The starting design is a 72-residue minibinder against a deoxynucleoside kinase domain-containing protein from Eubacteriales.

Target: MRKQVFIINGQGGVGKDTICNCAAQYFRVRNVSSITPIVEIARFAGWDGQKTLAARRLLSQLKQAFTEFNDLSFTYCLKAYQDFLGSDDEILFLHVREPEEIERLKTAIGPDCRTLLVRRSGLSARHYGNRSDDEVESYPYDLYFDNHPPLDTLPERVRNFFEKL

Starting design: QRIDYAALSKDEFIDALEDILFKFSKKYGVLPPQQALVALARALRPDFEDYDDVLRVVRRRYLRRVRRKLGF

Folding the sequences together gives this model.
Amino acid sequence: MRKQVFIINGQGGVGKDTICNCAAQYFRVRNVSSITPIVEIARFAGWDGQKTLAARRLLSQLKQAFTEFNDLSFTYCLKAYQDFLGSDDEILFLHVREPEEIERLKTAIGPDCRTLLVRRSGLSARHYGNRSDDEVESYPYDLYFDNHPPLDTLPERVRNFFEKL
Amino acid sequence: QRIDYAALSKDEFIDALEDILFKFSKKYGVLPPQQALVALARALRPDFEDYDDVLRVVRRRYLRRVRRKLGF
């Protein structure tokens, strides 16, 4: 199987990480989140990982600061892509949430990269949600994966999805 | 060993902030922007009165340290 690179997104609760874990059962997978360096600076300060309101506010402010000044999330993901090319891994998932960042990163990586949205049909309480939820789904992704029940068939569905690409 | 930031002296708070920024630059090879330092300082000690002086000293010491130790 040739190396594959995906910029992957999904609204909260869709099971995006579950899909990536399923893929890891069949392929050598690397997962990289654009926010990892921002989480790390909070951890150096002693953050225990609990997502309190204060912690969420800090992480948001840190992300904004690094994006506006030295574009850290973007350059971190590009470095991860270059590291992936030199590795034995088969699939890279770049976890990126903002449509503008997705488009920039896709453009910078070029034709090696596809965008993937994970959806979960049956989430009855949020079929159009607030404006930010609509914004996630408004981006024109290259690929879509529906994380629908039953869960016991999910690993096989994920394998077949990535094998045929 | 969690740090009780509210109990630190001003000088100890300066030292702690400098160390956080240095660890980050050592690991990731970039300089945190001033707004990141502001966000950290306010989150760690929301009731502190002298942010401008603390931030100025931290920034000066941190930049000197990364030039000397990391080659920035």

The binder lays its first two helices and their connecting loop across a mostly helical patch. From helix 1, Ile20 and Lys23 meet target Phe44, while Phe24 sits among target Pro37, Ile41, Phe44, Phe66 and Leu72. Binder Lys27 and Tyr28 both reach target Glu40. The loop rests around target Phe66, and helix 2 brings Ala39 to target Gln61 and Leu40 to target Ile41 and Leu58.

All structures and binding outcomes here are computed, with no experiment behind them. Each design mutates the best binder so far, called the template.

## Design 1

Is the Leu40 to Gly design a stronger or weaker binder than the template?

Prediction: Much weaker. Binder Leu40 rests against target Ile41 and Leu58, and with glycine no reliable binding arrangement emerges. Removing the side chain probably costs hydrophobic packing, and glycine may also loosen helix 2.

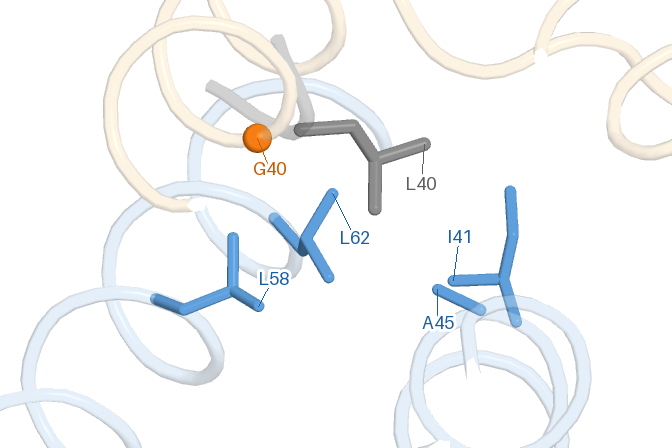
Leu40 to Gly on the template's pose, with the old side chain in gray, the new residue in orange, and target Ile41, Ala45, Leu58 and Leu62 in blue. Throughout, dashed lines are the polar contacts of just the one model drawn; a bond that most other predictions lack is treated as absent in the text.

## Design 2

How does binding shift, if at all, with Ile20 to Leu and Gln35 to Tyr?

Prediction: It shifts sharply downward. In the template, Ile20 touches target Phe44 and Ala45, and Gln35 touches target Ala65. The mutant cannot be placed with confidence. Altered branching or the bulky ring could spoil the fit, but their effects are not separated.

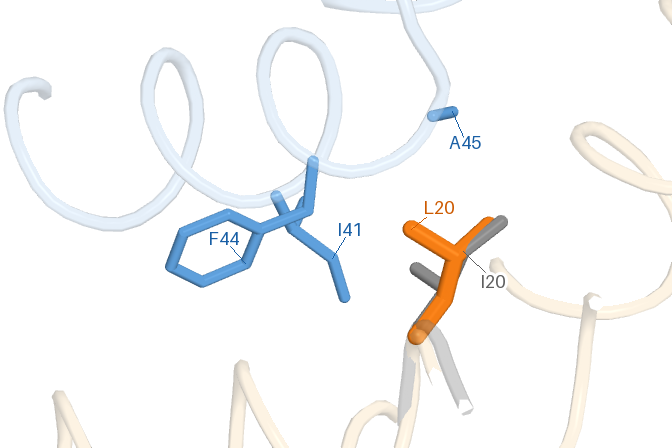
Ile20 to Leu on the template's pose, beside target Ile41, Phe44 and Ala45.

## Design 3

True or false: Ala39 to Val, Asp53 to Glu and Lys69 to Glu together change binding very little.

Prediction: True. Val39 keeps alanine's contact with target Gln61 and adds target Leu62. However, binder Val30 loses target Leu72, and binder Leu40 and Ala43 lose target Leu58, so gains and losses may cancel. Neither helix 3 position has a steady target contact before or after. The template stays.

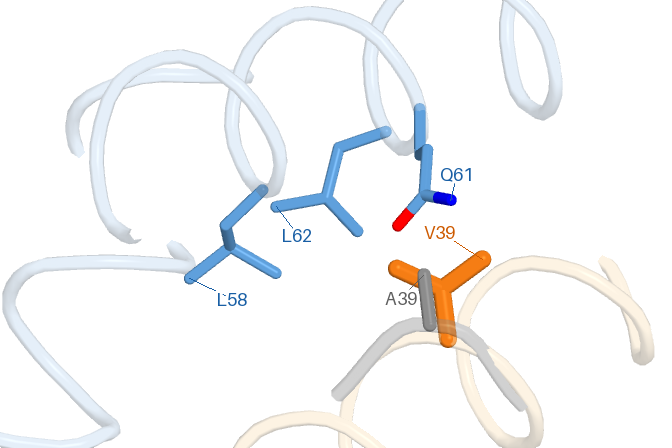
Ala39 to Val beside target Leu58, Gln61 and Leu62.

## Design 4

With Phe24 to Ile and Pro32 to Asn, is the complex more or less stable?

Prediction: Far less stable. Binder Phe24 occupies a hydrophobic cluster and Pro32 leans on target Phe66, but the mutant finds no convincing fit. Isoleucine probably cannot cover the same surface as the ring, and asparagine may slacken the loop.

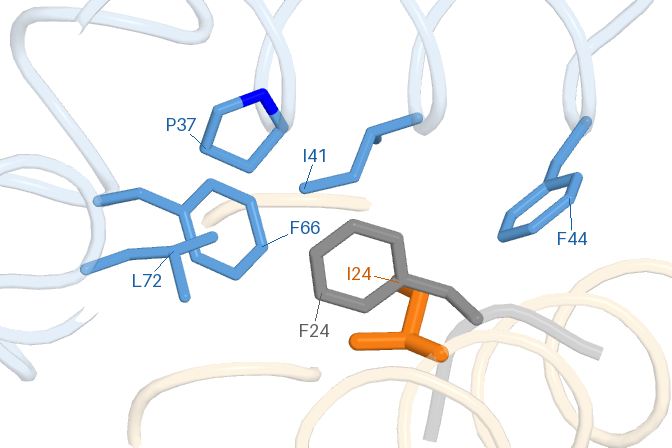
Phe24 to Ile among target Pro37, Ile41, Phe44, Phe66 and Leu72.

## Design 5

Are Tyr28 to Val and Val30 to Trp likely to make the binder stickier?

Prediction: No, likely much less sticky. Binder Tyr28 lies against target Pro37 and Tyr76 and hydrogen-bonds to target Glu40, while Val30 touches target Leu72. The mutant's placement is uncertain. Valine lacks tyrosine's reach and hydroxyl, and tryptophan may crowd the loop.

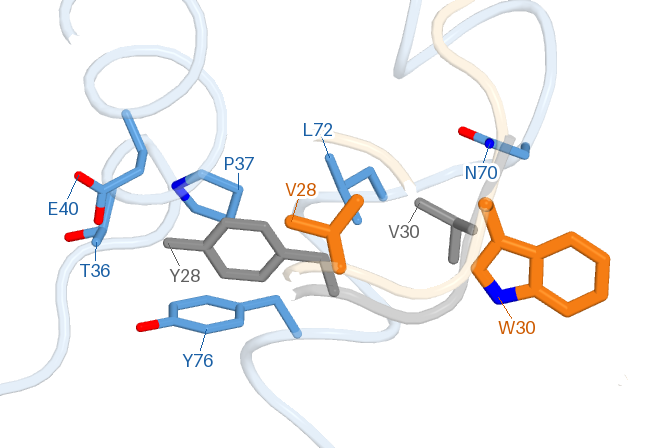
Tyr28 to Val and Val30 to Trp on the template's pose, near target Pro37, Glu40, Leu72 and Tyr76.

## Design 6

Does the Val57 to Thr design gain or lose affinity?

Prediction: It loses affinity. Neither residue at this helix 3 position touches the target steadily, so contacts do not explain the drop. The more polar threonine might support the binder's own fold less well.

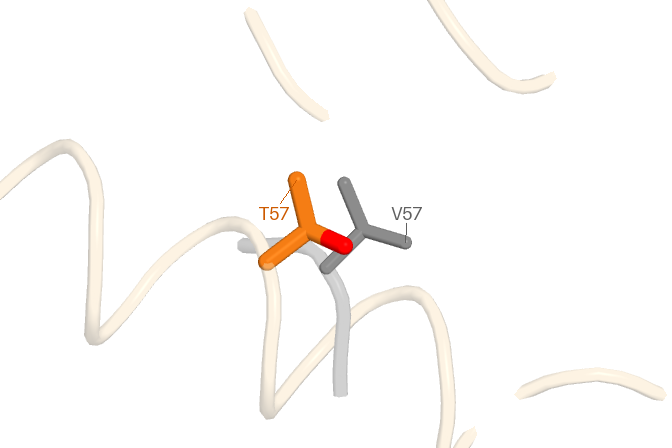
Val57 to Thr, with no target residue near enough to draw.

## Design 7

Do Ile20 to Met, Leu31 to Met and Ala36 to Ile make a stronger or weaker binder?

Prediction: Much weaker. The template's Ile20 meets target Phe44 and Ala45, its Leu31 backbone hydrogen-bonds to target Asn70, and its Ala36 sits against target Phe66. No dependable pose remains. Isoleucine may be too large for alanine's space, though either methionine could contribute.

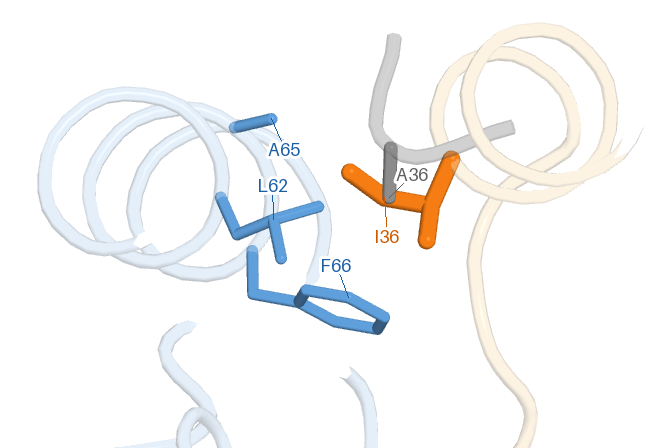
Ala36 to Ile beside target Leu62, Ala65 and Phe66.

## Design 8

Which way, if any, does binding shift with Tyr28 to Asn?

Prediction: It shifts steeply downward. This mutation alone leaves the binder without a well-defined placement. Asparagine can form hydrogen bonds, but it is probably too short to replace the ring's packing against target Pro37, Glu40 and Tyr76.

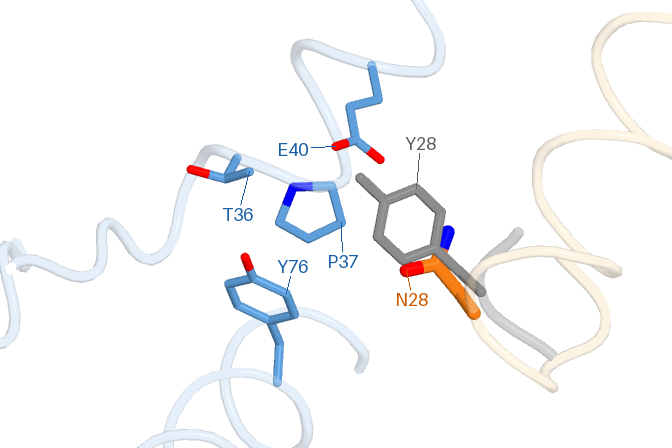
Tyr28 to Asn near target Thr36, Pro37, Glu40 and Tyr76.

## Design 9

True or false: Lys23 to Arg, Ala39 to Val and Arg68 to Glu leave binding nearly unchanged.

Prediction: False; binding improves, and this becomes the template. Arg23 lies on target Phe44 as lysine does, Val39 adds target Leu62 to Gln61, and binder position 68 still has no steady contact. Binder Val30 loses target Leu72, and Leu40 loses target Leu58. Since Val39 also appears in the neutral Design 3, the gain cannot be assigned to it alone.

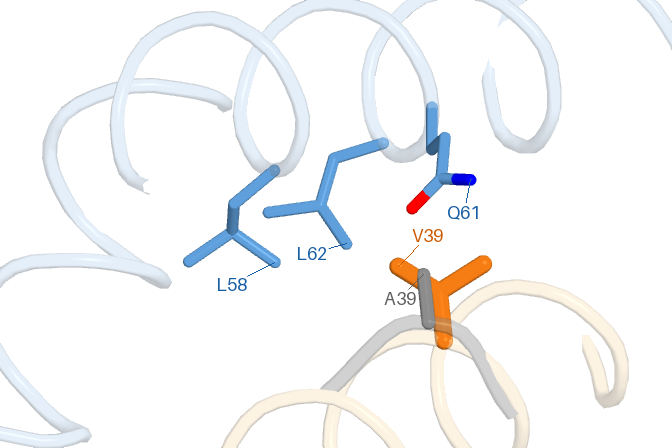
Ala39 to Val with target Leu58, Gln61 and Leu62.

## Design 10

If Gln1 to Val, Ala36 to Tyr and Ala43 to Leu go in, is the complex more or less stable?

Prediction: Much less stable. Binder Gln1 has no steady partner, Ala36 abuts target Phe66, and Ala43 only grazes target Leu58. The mutant has no trustworthy fit. As in Design 7, crowding at position 36 is plausible but not isolated.

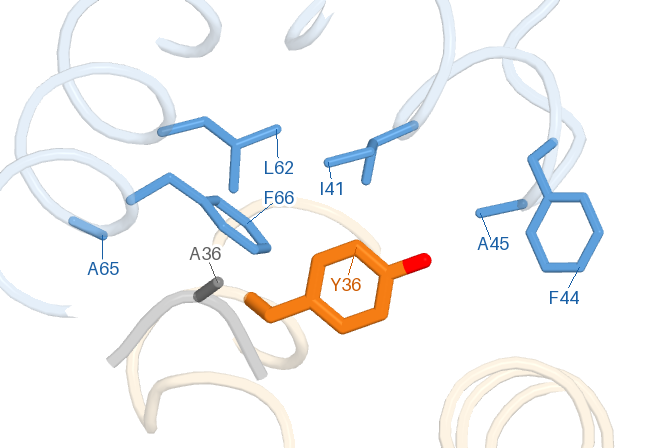
Ala36 to Tyr near target Ile41, Leu62, Ala65 and Phe66.

## Design 11

Is Arg59 to Phe likely to make the binder stickier?

Prediction: Yes, likely stickier, and the mutation joins the template. Neither side chain makes a lasting target contact, so the interface offers no direct explanation. Phenylalanine might help helix 3 settle against the rest of the binder.

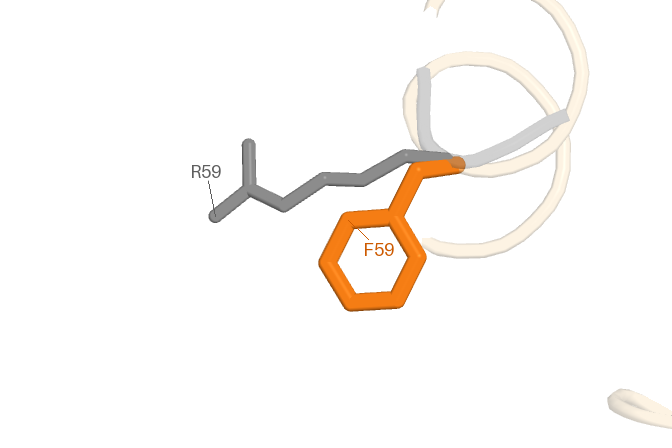
Arg59 to Phe, with no target residue close enough to show.

## Design 12

Does the binder gain or lose affinity with Val39 to Ile and Leu40 to Lys?

Prediction: It loses a great deal. In the template, Val39 touches target Gln61 and Leu62, and Leu40 now touches target Ile41 and Leu62. The mutant cannot be positioned reliably. Burying lysine's charge among hydrocarbon side chains is probably costly, although the larger Ile39 may also matter.

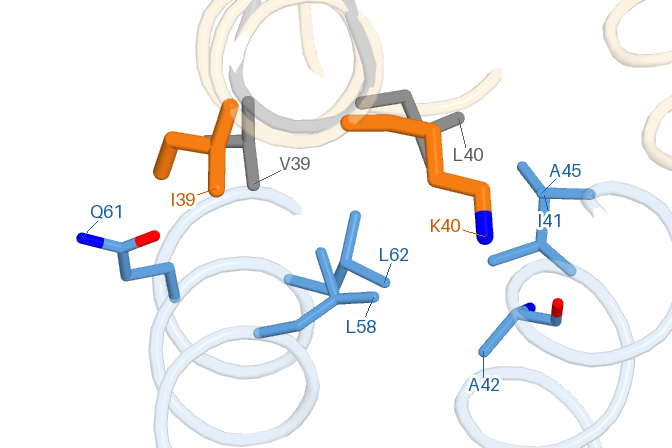
Leu40 to Lys and Val39 to Ile on the template's pose, near target Ile41, Leu58, Gln61 and Leu62.

## Design 13

Is a binder with Phe24 to Asp, Tyr28 to Glu and Leu40 to Asp stronger or weaker than the template?

Prediction: Far weaker. The original residues cover target Pro37, Ile41, Phe44 and their neighbours. The mutant adopts a different pose, in which none of the new side chains holds a steady contact. Carboxylates probably suit this oily surface poorly, and target Glu40 may repel binder Glu28.

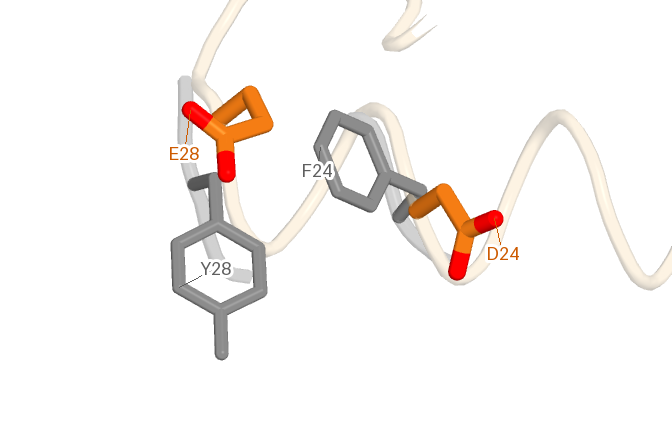
Phe24 to Asp and Tyr28 to Glu, with the template overlaid on this design's pose and no target residue near enough to draw.

## Design 14

How, if at all, do Phe24 to Tyr and Tyr28 to Asn shift binding?

Prediction: Strongly downward. The template's two rings share target Pro37, and the mutant yields no credible pose. Asn28 is already damaging alone in Design 8, so this says little about the hydroxyl added at position 24.

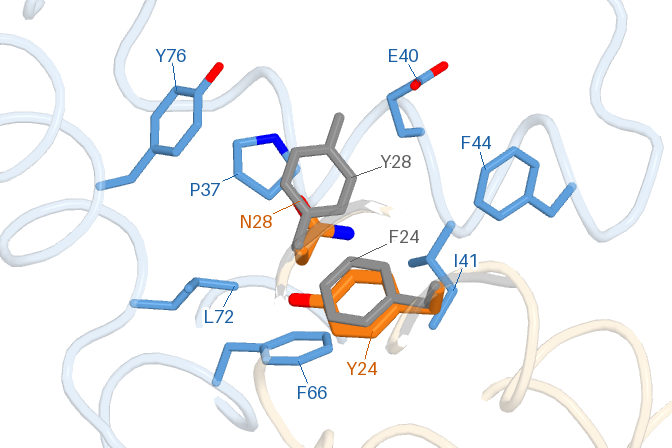
Phe24 to Tyr and Tyr28 to Asn on the template's pose, near target Pro37, Glu40, Phe44, Phe66 and Tyr76.

## Design 15

True or false: Arg23 to Met, Phe24 to Trp and Pro33 to Ile make little difference to binding.

Prediction: False; binding deteriorates severely. Binder Arg23 and Phe24 both touch target Phe44, while Pro33 nestles against target Ala65, Phe66 and Phe69. Where the mutant sits is unclear. Tryptophan may overfill the site, or losing proline may reshape the loop, but no single cause is established.

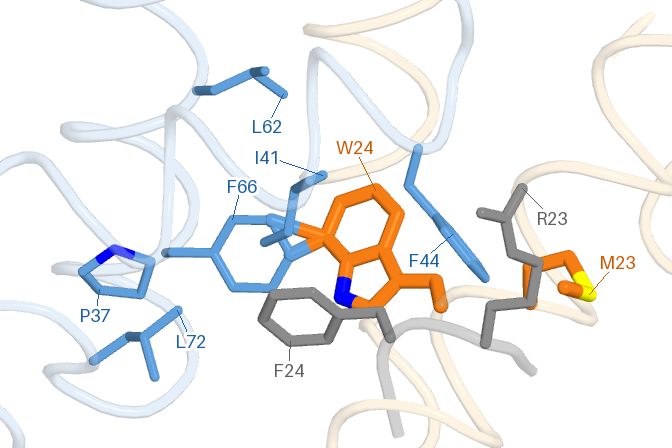
Phe24 to Trp and Arg23 to Met near target Ile41, Phe44, Phe66 and Leu72.

## Design 16

Do Pro32 to Ala and Phe48 to Ser make the complex more or less stable?

Prediction: More stable, and both enter the template. Ala32 retains proline's contact with target Phe66, and neighbouring binder Leu31 gains packing against target Phe69. Binder position 48 has no steady contact either way. Alanine may let the loop settle more closely, though Ser48 could act indirectly.

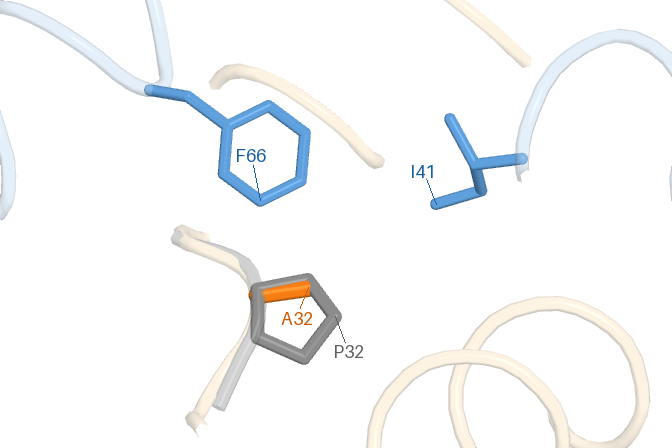
Pro32 to Ala beside target Ile41 and Phe66.

## Design 17

Are Ile20 to Leu, Arg23 to Phe and Leu31 to Ser likely to make the binder stickier?

Prediction: No, likely far less sticky. Leu20 keeps the contacts with target Ile41, Phe44 and Ala45, and Ser31 still meets target Phe69. Phe23, however, only brushes target Phe44, and binder Lys27 no longer lies against target Glu40. These changes suggest a looser helix 1 but do not fully explain so large a drop.

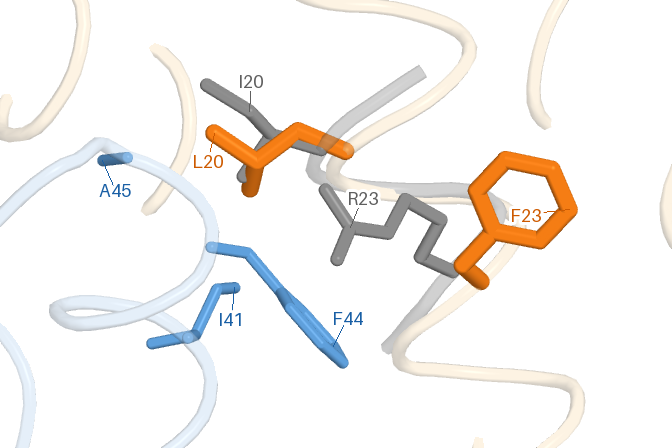
Ile20 to Leu and Arg23 to Phe beside target Ile41, Phe44 and Ala45.

## Design 18

Is affinity gained or lost with Phe24 to Tyr and Leu40 to Gln?

Prediction: Lost, by a wide margin. Both original residues touch target Ile41 and its hydrophobic neighbours, and the mutant has no clear binding mode. Each replacement adds a polar group that may be buried without a partner, and either could be responsible.

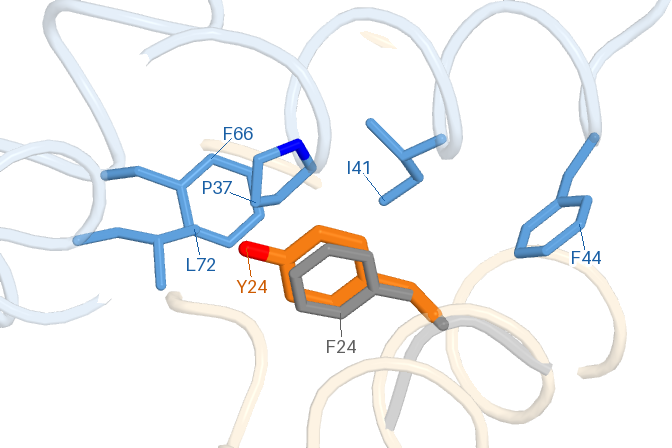
Phe24 to Tyr on the template's pose, among target Pro37, Ile41, Phe44, Phe66 and Leu72.

## Design 19

Do Ile20 to Leu, Tyr28 to Gly and Leu40 to Val give a stronger or weaker binder?

Prediction: Much weaker, so the template stays. Glycine removes the ring that meets target Pro37, Glu40 and Tyr76, valine shortens the reach toward target Ile41 and Leu62, and leucine alters the shape beside target Phe44. No reliable arrangement results. Design 8 suggests that losing the tyrosine could be enough.

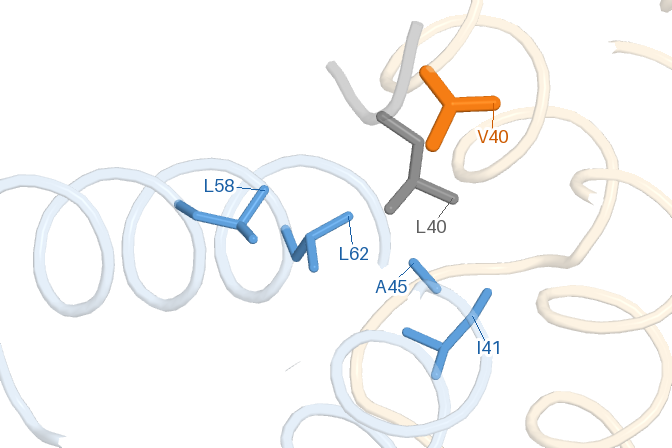
Leu40 to Val on the template's pose, beside target Ile41, Ala45, Leu58 and Leu62.

## Which design comes out best?

Design 16 does, with a confidently modelled interface and far better predicted binding than the start. It carries Lys23 to Arg, Ala39 to Val and Arg68 to Glu from Design 9, Arg59 to Phe from Design 11, and its own Pro32 to Ala and Phe48 to Ser.

Final design: QRIDYAALSKDEFIDALEDILFRFSKKYGVLAPQQALVVLARALRPDSEDYDDVLRVVFRRYLRRVREKLGF

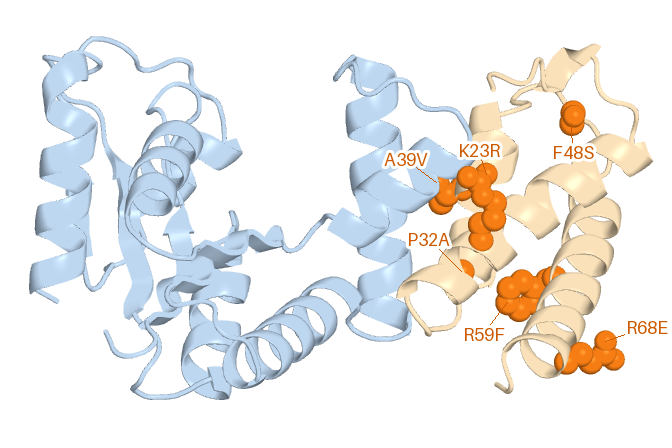
The final complex, with the target in pale blue, the binder in pale orange and side chains that differ from the start as orange spheres.

## What does this target want from a binder?

The predictions favor a closely fitted hydrophobic face. The clearest evidence, from single mutations, supports binder Tyr28, whose ring lies against target Pro37, Glu40 and Tyr76, and binder Leu40, whose aliphatic side chain ends up against target Ile41 and Leu62. Phe24 fills the central cluster around target Phe44 and Phe66, with the branched Ile20 alongside. Every design replacing either of these two fares much worse, though always with other mutations present.

Around this core, the favored binder has compact Ala32, Pro33 and Ala36 against target Phe66, Leu31 against target Phe69, and Val39 against target Gln61 and Leu62. Long, positively charged side chains fit along helix 1, where Arg23 rests on target Phe44 and Lys27 forms a salt bridge with target Glu40. Away from the interface, the predictions prefer valine to threonine at binder position 57 and phenylalanine to arginine at 59.

The predictions argue against stripping the side chain from binder position 40 or the ring from 28. On the less direct evidence of combined mutations, they also discourage polar or charged groups at 24 and 40, reshaping Phe24, and adding bulk at 36.